How does a nanobody hold a surface that is mostly greasy, yet bordered by exposed backbone and a few charged side chains? Apolar side chains must cover the grease, while polar ones must find partners or pay for losing water. The target here is a conserved domain protein from Anaerococcus, and the sequence shown may be only one domain of it. Every structure and every outcome below comes from a computer model; none has been measured in a laboratory.

Target: MKAKLISNDPSLNLMFRLGAIETEQVEDLNYSLEIFDKSVEDNELAVLILSKQVYNSISTRVENYRENESKPLIVVIDG
Starting nanobody: EVQLVESGGGLVQPGGSLRLSCAASGVTSPFIQVGWFRQAPGKGREFVATHFGAAPVERTNYADSVKGRFTISRDNAGNSVYLQMNSLRAEDTAVYYCLFIRPLVDLSESESLYWGQGTQVTVSS

Computed backbone of the complex, before any changes:
């Protein structure tokens, strides 16, 4: 089982990479949905961490996902 | 409001040991990552050790320069983090900072990262 960060914030990405947590830097928030959907297809993903700006750009999709799926656990952070 | 209290720094001879502590209070939800960073005079802040823990995922990582000498740990509640520093060397001299990362409980919150104020560690004969 693994955790992953999807974040537009370079400081958050650095902090989690230092902790050996897979990170995906979002350069353009318009790609957040594609990155989210690809990430949740991974059956080994247990925890998905979203920066607040990434979350806000796709909140409807994330909340629909939570209603229909039990994993990964999705949490939001802000730097 | 989350508040951090660091302790355990000081002056120690090369080869000696110190144990740093950082305790969080005012906590309303779990921290998913804790860690230690340090800053030597004239340098940027550098990574020392981290522990990520959000069940079922757990990861511990160390900077290469401290592996085998330093050990990060947490109390059972997860609100305190420790750094056991053994076999200390002059190059370990720095201000050590703890870091706590907590997910937002709701989106009205604006901050997930909490840094300690720092504690001085000096390794000198």
């Amino acid at each position: 089982m693994k955790a992953k960060l999807i974040s537009n914030d370079p400081s958050l990405n650095l902090m989690f990479r230092l902790g050996a947590i897979e990170t995906e830097q979002v350069e353009d928030l318009n790609y957040s949905l594609e990155i989210f959907d690809k990430s949740v297809e991974d059956n080994e993903l247990a925890v998905l961490i979203l920066s607040k700006q990434v979350y806000n750009s796709i909140s409807t999709r994330v909340e629909n996902y939570r209603e229909n799926e039990s994993k990964p656990l999705i949490v939001v952070i802000d730097g | 409001e989350v508040q951090l209290v660091e302790s355990g720094g000081g002056l120690v001879q090369p080869g000696g040991s110190l144990r740093l502590s950082c305790a969080a209070s005012g906590v309303t939800s779990p921290f998913i990552q804790v860690g230690w960073f340090r800053q030597a005079p004239g340098k940027g802040r550098e990574f020392v050790a981290t522990h990520f823990g959000a069940a079922p995922v757990e990861r511990t990582n160390y900077a290469d320069s401290v592996k085998g000498r330093f050990t990060i740990s947490r109390d059972n509640a997860g609100n305190s983090v420790y750094l056991q520093m053994n076999s200390l060397r002059a190059e370990d001299t720095a201000v050590y900072y703890c870091l706590f990362i907590r997910p937002l409980v709701d989106l009205s919150e604006s901050e997930s990262l909490y840094w300690g104020q720092g504690t001085q560690v000096t390794v000198s004969s």

Both chains are numbered sequentially, so the nanobody's numbers don't follow an antibody scheme. On the target, Met15, Phe16 and Leu18 form a greasy helical patch, Val47, Ile49, Leu73 and Val75 add apolar strand surface, and Val76 and Asp78 offer backbone for hydrogen bonding. The binder's first two loops and some framework residues cover the helix and nearby strands, while its third loop runs past Lys52 and along Val75 to Asp78. Each round tests substitutions on the running best, which changes only when a variant is predicted to beat it.

Q: Ala54, in the binder's second loop, makes a small apolar contact with target Val47. True or false: the variant with phenylalanine in place of Ala54 is predicted to bind the target less tightly than the starting design does.

A: False; it is predicted to bind more tightly, and becomes the running best. Phe54 still touches Val47 and now reaches Leu73 and Val75. The likely reason is size: a large apolar ring covers more of this greasy strand surface than a methyl group can.

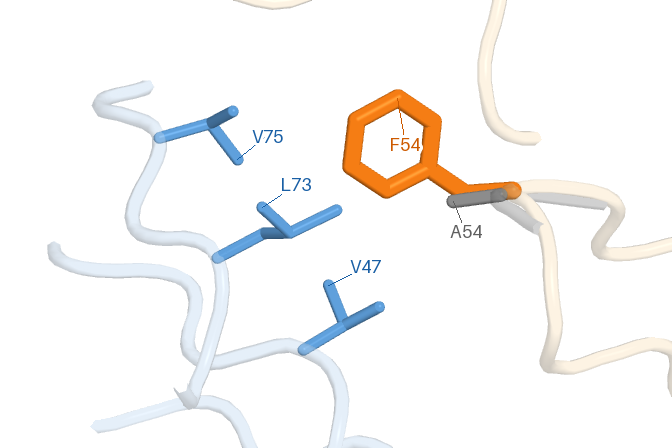
Phenylalanine (orange) in place of Ala54 (gray), near target residues Val47, Leu73 and Val75 (blue). These views use one predicted model apiece and draw its polar contacts as dashes; the text goes by what most predictions agree on, which may be fewer bonds.

Q: Three binder residues change together: asparagine in place of Gln33, isoleucine in place of Leu104 and asparagine in place of Ser112. Gln33, in the first loop, hydrogen-bonds to the backbone of target Met15. In the third loop, Leu104 lies against Lys52, Val76, Ile77 and Asp78 and pairs backbone to backbone with Val76, while Ser112 touches Ile77 and Asp78 and bonds to Asp78's backbone through both its own backbone and its side chain. I only have budget for variants that improve predicted binding. Does this one qualify?

A: It doesn't; predicted binding drops sharply, and the running best stands. The model can't place this variant reliably, so its new contacts can't be read. Nor can the loss be assigned to any one of the three substitutions.

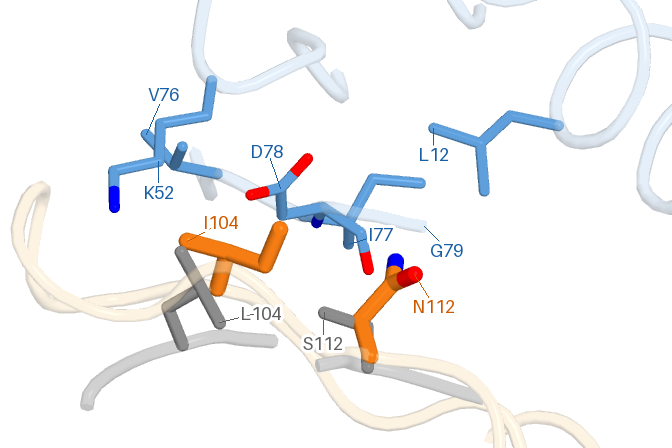
Isoleucine in place of Leu104 and asparagine in place of Ser112, laid onto the earlier design's pose, near target residues Lys52, Val76, Ile77 and Asp78.

Q: Leucine goes in place of Gln33, which bonds to Met15's backbone. In the third loop, arginine goes in place of Glu111, which only grazes target Asp78, and in place of Leu113, which lightly touches Leu12, Met15, Asp78 and Gly79. What does this trio do to the predicted strength of the complex?

A: Strengthens it, and all three substitutions are carried forward. Leu33 gives up the hydrogen bond but lies against Met15 and Phe16, Arg113 hydrogen-bonds with Ser11, and Arg111 still only grazes Asp78. A better match of grease to grease and of positive charge to a negative neighbor may explain the gain, though the round doesn't separate the three.

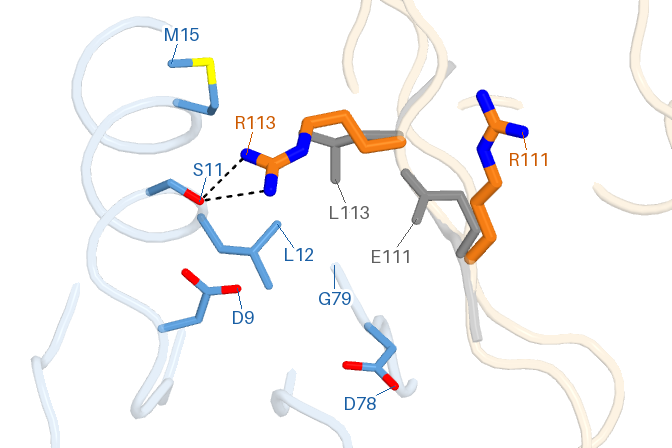
Arginine in place of Leu113 and of Glu111, near target residues Asp9, Ser11, Met15 and Asp78.

Q: Thr50, at the start of the second loop, touches target Leu18 and Gly19 and hydrogen-bonds to Leu18's backbone. Ile101 rests on Met15 and Phe16, and Ser110 lies loosely near Lys52, Asp78 and Gly79. Would arginine in place of Thr50, phenylalanine in place of Ile101 and threonine in place of Ser110 leave the binder predicted to bind any differently from the running best?

A: Yes, far more weakly, so none is kept. Arg50 bonds to Met15's backbone instead, and Phe101 adds contact with Leu12. Around them, however, Leu33 loses Met15, Phe37 loses Leu18, and Asn61 loses its bond to Leu18's backbone. A bulky, charged arginine on this greasy patch is a plausible culprit, but the substitutions came together.

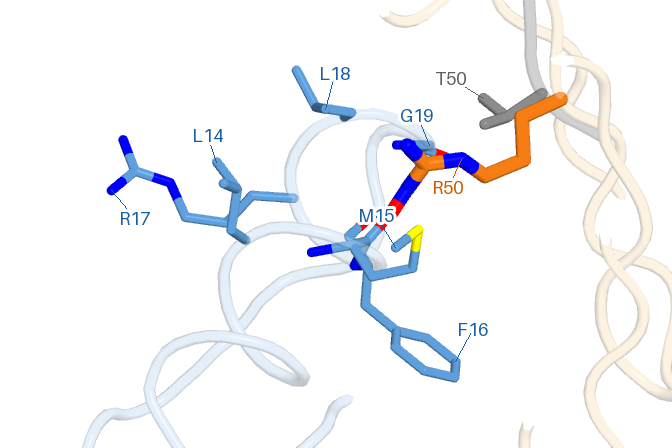
Arginine in place of Thr50, near target residues Met15, Phe16, Leu18 and Gly19.

Q: Thr50 is again the site, with its contacts to Leu18 and Gly19 and its hydrogen bond to Leu18's backbone. True or false: the variant with leucine in place of Thr50 is predicted to bind less tightly than the running best does.

A: False; it is predicted to bind more tightly, and Leu50 is carried forward. It still touches Leu18 and Gly19 but can't make the side-chain hydrogen bond. The extra apolar surface probably outweighs that loss here.

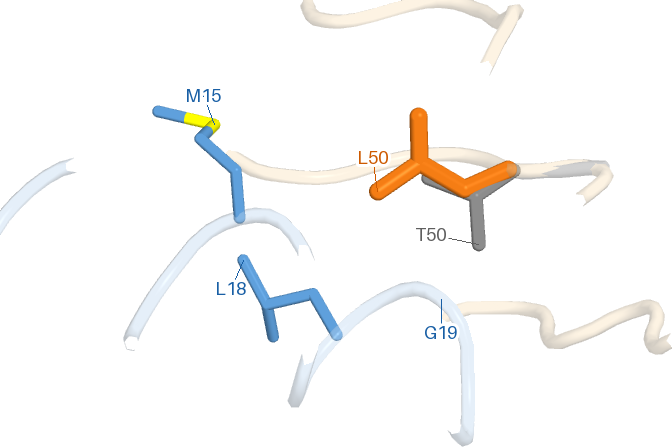
Leucine in place of Thr50, near target residues Met15, Leu18 and Gly19.

Q: Leu33 sits against target Met15 and Phe16. I only have budget for variants that improve predicted binding. Does arginine in place of Leu33 qualify?

A: It doesn't; predicted binding falls steeply, and Leu33 stays. Arg33 gains hydrogen bonds to the backbones of Met15, Phe16 and Gly19, yet it no longer covers the Met15 and Phe16 side chains, and neighboring Ile32 loses Phe16 too. A charge placed among apolar side chains probably costs more than the new bonds return.

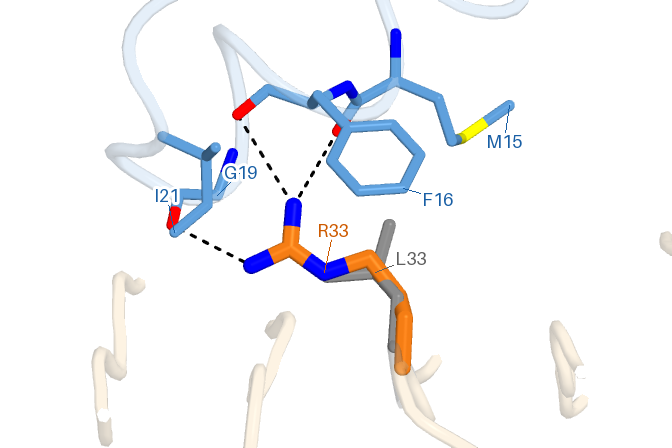
Arginine in place of Leu33, near target residues Met15, Phe16, Gly19 and Ile21.

Q: Ser112 touches target Ile77 and Asp78, and its backbone and side chain both hydrogen-bond to Asp78's backbone. What does alanine in place of Ser112 do to the predicted strength of the complex?

A: Weakens it, so the serine is retained. Ala112 keeps the contacts with Ile77 and Asp78, but both hydrogen bonds are gone. Alanine has no hydroxyl to replace the side-chain bond, which probably accounts for at least part of the loss.

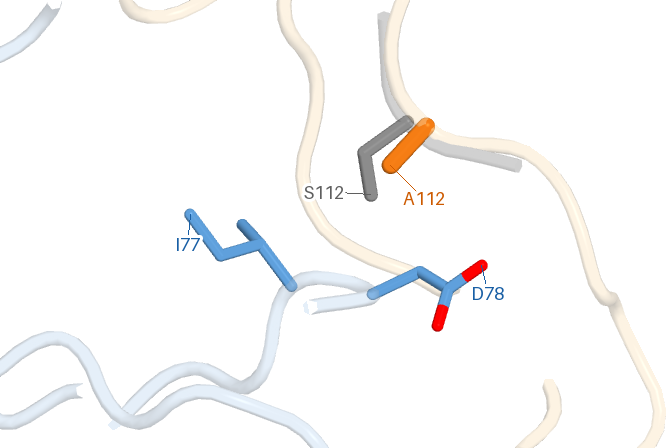
Alanine in place of Ser112, near target residues Ile77 and Asp78.

Q: Ile101, in the third loop, rests on target Phe16. Would methionine in place of Ile101 leave the binder predicted to bind any differently from the running best?

A: No, essentially no differently, and Ile101 remains. Met101 keeps Phe16 and adds Ile77, while nearby Leu99 gains contact with Met15. One apolar side chain has replaced another, which may be why so little changes.

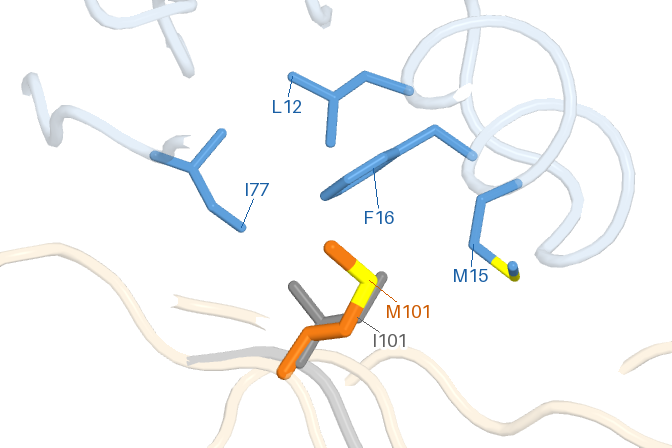
Methionine in place of Ile101, near target residues Leu12, Met15, Phe16 and Ile77.

Q: Arg102, also in the third loop, comes only marginally close to target Ile77. True or false: the variant with glutamine in place of Arg102 is predicted to bind less tightly than the running best does.

A: False; predicted binding is roughly equal, and the substitution isn't adopted. Gln102 is just as marginal. Nearby, Ile101 gains Ile77 while Leu104 loses Asp78. A side chain with so little contact probably has little to lose.

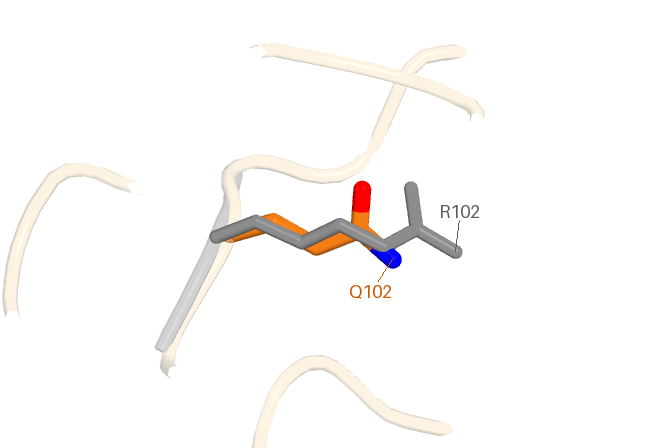
Glutamine in place of Arg102, with no target residue close enough to be drawn.

Q: Ser112 is tested again, with its contacts to Ile77 and Asp78 and its two hydrogen bonds to Asp78's backbone. I only have budget for variants that improve predicted binding. Does glutamic acid in place of Ser112 qualify?

A: It doesn't; predicted binding goes down, and Ser112 is kept. Glu112 still touches Asp78 but loses Ile77 and both hydrogen bonds. It also brings a negative charge close to the negative Asp78, and that repulsion probably adds to the cost.

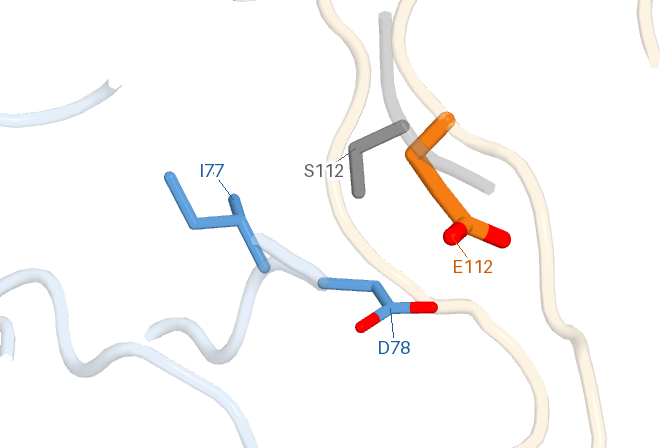
Glutamic acid in place of Ser112, near target residues Ile77 and Asp78.

Q: Arg113, near the end of the third loop, hydrogen-bonds with target Ser11. What does leucine in place of Arg113 do to the predicted strength of the complex?

A: Weakens it greatly, so the arginine stays. The model doesn't settle on a trustworthy pose, which leaves the new contacts unknown. Leucine's side chain can't hydrogen-bond with Ser11, and that may be part of the cause.

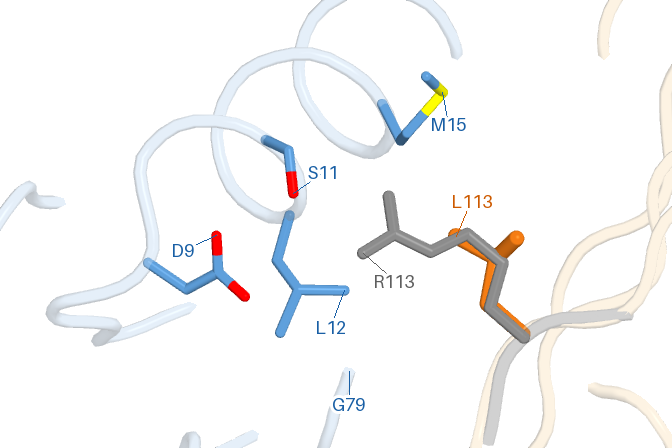
Leucine in place of Arg113, laid onto the earlier design's pose, near target residues Asp9, Ser11, Leu12 and Met15.

Q: Ser110 makes only loose contact with target Lys52, Asp78 and Gly79. Would glutamine in place of Ser110 leave the binder predicted to bind any differently from the running best?

A: No, essentially no differently, and the serine is left in place. Gln110 remains loosely near Lys52 and Asp78, while Arg113 picks up contact with Leu12. Both side chains are polar and uncharged, and neither is held firmly, which fits a flat result.

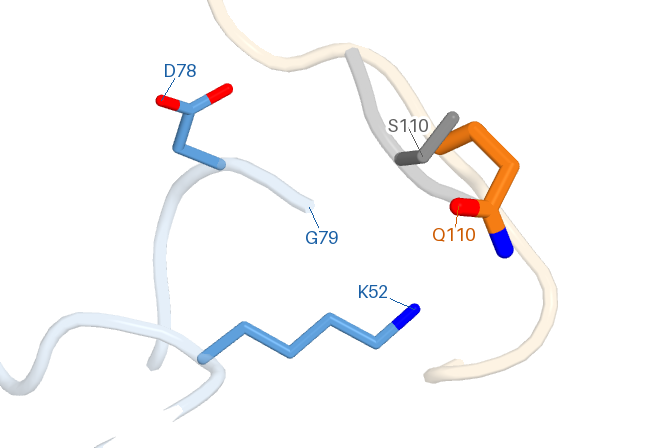
Glutamine in place of Ser110, near target residues Lys52, Asp78 and Gly79.

Q: Val57, in the second loop, touches target Lys2 and Ala3. In the third loop, Leu99 lightly meets Met15, and Ser108 lightly meets Lys52. True or false: the variant with methionine in place of Val57, isoleucine in place of Leu99 and glutamine in place of Ser108 is predicted to bind less tightly than the running best does.

A: True, it is predicted to bind less tightly, and the running best is unchanged. Met57 adds Met1, Ile99 sits more firmly on Met15, and Gln108 is as loose as the serine was. Only Pro56's contact with Ala46 disappears. These contacts don't really explain the loss, and the round can't say which substitution causes it.

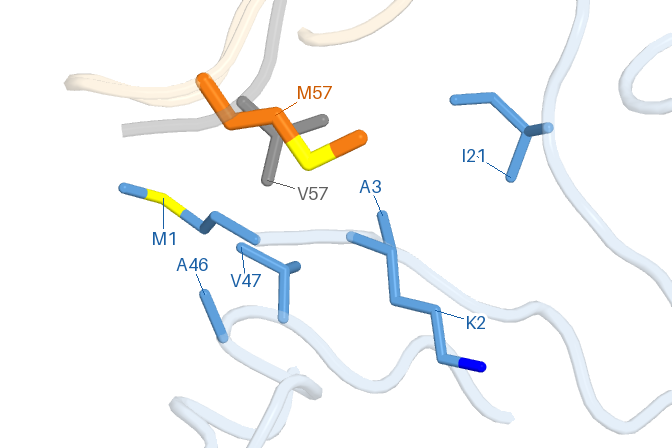
Methionine in place of Val57, near target residues Met1, Lys2, Ala3 and Ala46.

Q: Ile32, in the first loop, touches target Phe16 and Ile49. I only have budget for variants that improve predicted binding. Does leucine in place of Ile32 qualify?

A: It doesn't; predicted binding is flat, and Ile32 stays. Leu32 keeps Ile49 and trades Phe16 for Val75. The two side chains are equally apolar and the same size, so an even exchange is plausible.

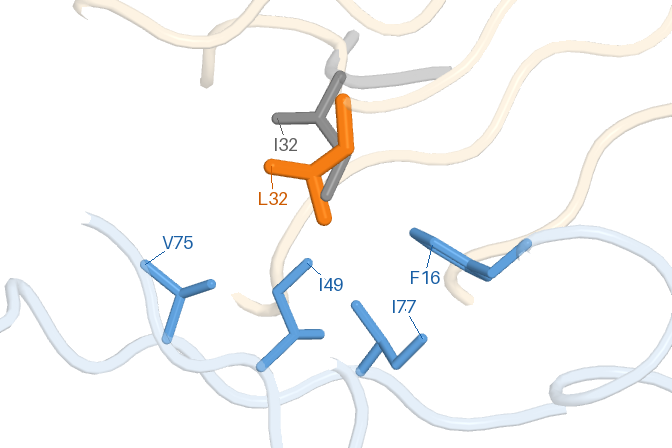
Leucine in place of Ile32, near target residues Phe16, Ile49, Val75 and Ile77.

Q: Leu33 covers target Met15 and Phe16, Arg102 is only marginally near Ile77, and Ser110 is loosely near Lys52, Asp78 and Gly79. What do glutamine in place of Leu33, glycine in place of Arg102 and proline in place of Ser110 do, together, to the predicted strength of the complex?

A: Weaken it, and none is adopted. Gln33 bonds to Met15's backbone but loses the apolar contacts, Gly102 has no lasting contact, and Pro110 only skims Asp78. Elsewhere Pro103 loses Val75, while Leu104's contact with Lys52 and Glu109's backbone hydrogen bond to it both vanish. Swapping grease for a polar group at position 33 may contribute, but the blame is shared.

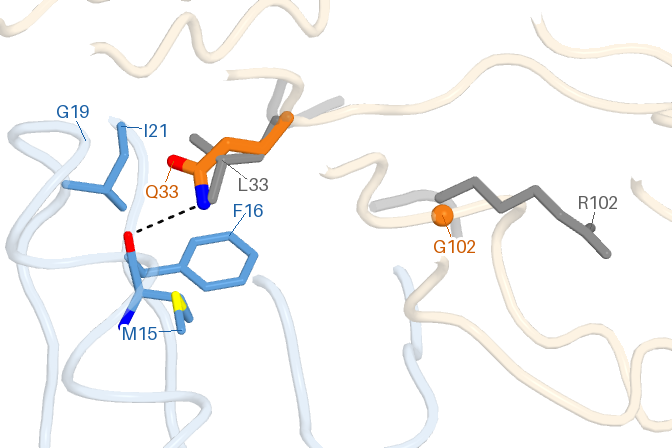
Glutamine in place of Leu33 and glycine in place of Arg102, near target residues Met15, Phe16, Gly19 and Ile21.

Q: Phe54 covers target Val47, Leu73 and Val75. Beside it, Ala55 brushes Val47 and Leu73, and in the third loop Glu109 makes a backbone hydrogen bond to Lys52. Would leucine in place of Phe54, glycine in place of Ala55 and histidine in place of Glu109 leave the binder predicted to bind any differently from the running best?

A: No, essentially no differently, so the running best holds. Leu54 keeps all of Phe54's contacts, whereas Gly55 and His109 have no steady ones. Val57 gains Met1 and Ile101 gains Ile77, which may offset those losses. Leucine is also large and apolar, so it plausibly does phenylalanine's job here.

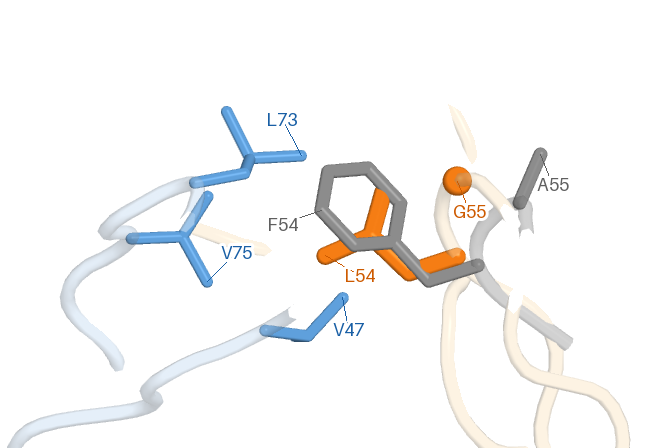
Leucine in place of Phe54 and glycine in place of Ala55, near target residues Val47, Leu73 and Val75.

Q: Leu33 lies on target Met15 and Phe16, Leu99 lightly touches Met15, and Ser110 is loosely near Lys52, Asp78 and Gly79. True or false: the variant with tryptophan in place of Leu33, tyrosine in place of Leu99 and leucine in place of Ser110 is predicted to bind less tightly than the running best does.

A: True, it is predicted to bind much less tightly, and all three are dropped. Trp33 keeps Met15 and Phe16 and even bonds to Met15's backbone, and Tyr99 sits on Met15. Yet Ile32 loses Phe16, Phe37 loses Leu18, and Arg59 loses its hydrogen bond to Met1's backbone. The added bulk may push neighbors out of place, though which substitution matters most is unresolved.

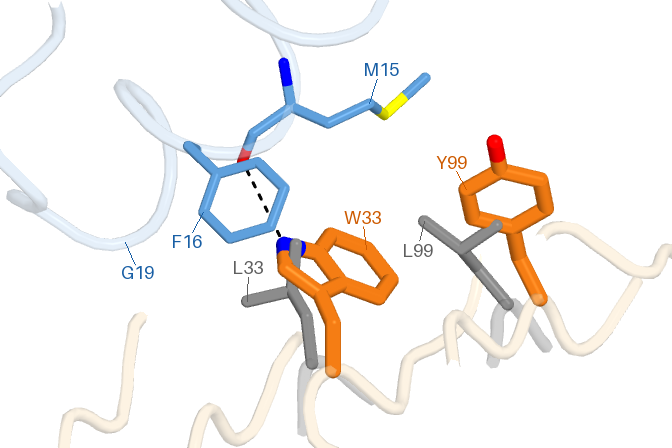
Tryptophan in place of Leu33 and tyrosine in place of Leu99, near target residues Met15, Phe16 and Gly19.

Q: Leu104 touches target Lys52, Val76, Ile77 and Asp78 and pairs with Val76's backbone. Leu107 touches Tyr55 and Val76 and makes a backbone hydrogen bond to Lys52. Ser112 touches Ile77 and Asp78 and bonds twice to Asp78's backbone. I only have budget for variants that improve predicted binding. Do isoleucine in place of Leu104, tyrosine in place of Leu107 and asparagine in place of Ser112 qualify?

A: They don't; predicted binding goes down, and the running best stands. Ile104 keeps its backbone pairing but loses contact with Lys52 and Val76. Tyr107 loses the hydrogen bond to Lys52, as does Glu109. Asn112 keeps a side-chain bond to Asp78's backbone but loses the backbone pairing. Fewer hydrogen bonds along this edge fit the weaker prediction, without singling out one substitution.

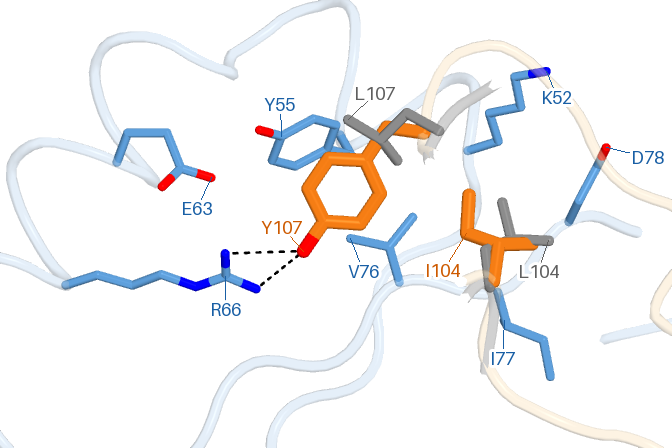
Isoleucine in place of Leu104 and tyrosine in place of Leu107, near target residues Lys52, Tyr55, Val76 and Ile77.

Q: Arg59, at the end of the second loop, touches target Ala20 and Ile21 and hydrogen-bonds to Met1's backbone. What does tyrosine in place of Arg59 do to the predicted strength of the complex?

A: Weakens it, so Arg59 is retained. Tyr59 still covers Ala20 and Ile21 but doesn't make the hydrogen bond to Met1. Losing that polar anchor is the likeliest reason.

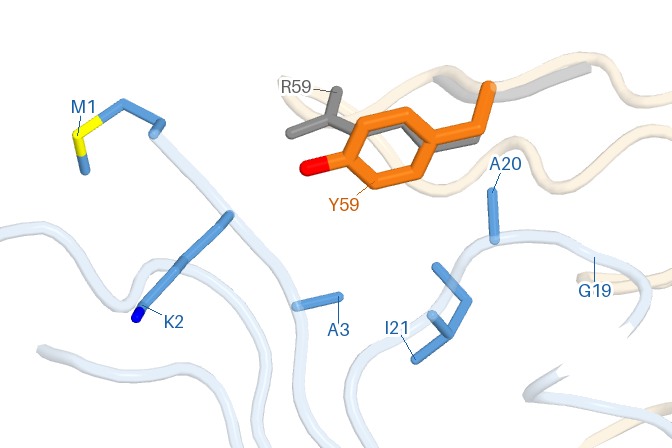
Tyrosine in place of Arg59, near target residues Met1, Ala20 and Ile21.

The overall best is therefore the variant that gained Leu50, which also carries Phe54, Leu33, Arg111 and Arg113. It is predicted to bind far better than the starting nanobody.

Best design: EVQLVESGGGLVQPGGSLRLSCAASGVTSPFILVGWFRQAPGKGREFVALHFGFAPVERTNYADSVKGRFTISRDNAGNSVYLQMNSLRAEDTAVYYCLFIRPLVDLSESRSRYWGQGTQVTVSS

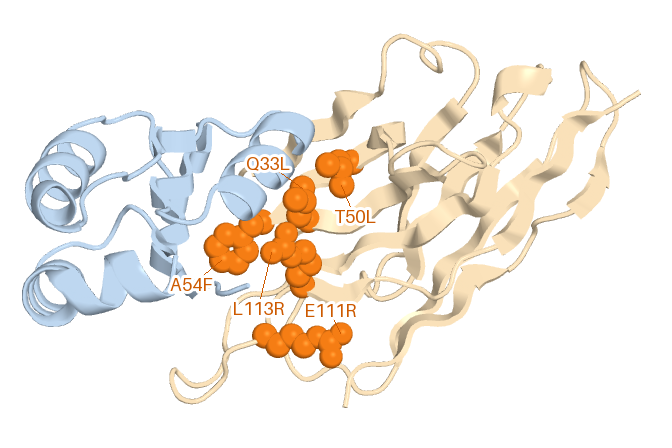
The whole complex, target in pale blue and binder in pale orange, with the side chains that differ from the start as orange spheres.

What does this target want from a binder? The predictions favor apolar side chains over its greasy patches. Position 33, facing Met15 and Phe16, favors leucine: arginine alone is costly there, and variants carrying glutamine, asparagine or tryptophan also fare worse, though in company. Position 50, by Leu18 and Gly19, favors leucine over threonine, and arginine appeared only in a much weaker combination. Position 54 favors a large apolar group over alanine, with leucine apparently an acceptable stand-in for phenylalanine. Positions 32 and 101 tolerate a swap between similar apolar side chains.

At the edges, the predictions favor keeping specific polar contacts. Ser112 suits Asp78's backbone, where alanine and glutamic acid both weaken the complex. Arg59 is worth keeping for Met1's backbone, and Arg113 for Ser11. Arg111 arrived with other changes, so its own value is unproven. Positions 102 and 110 tolerate glutamine and seem to offer little to gain. What to avoid, then, is charge on the greasy helix, extra negative charge beside Asp78, and trading an established apolar contact for new hydrogen bonds.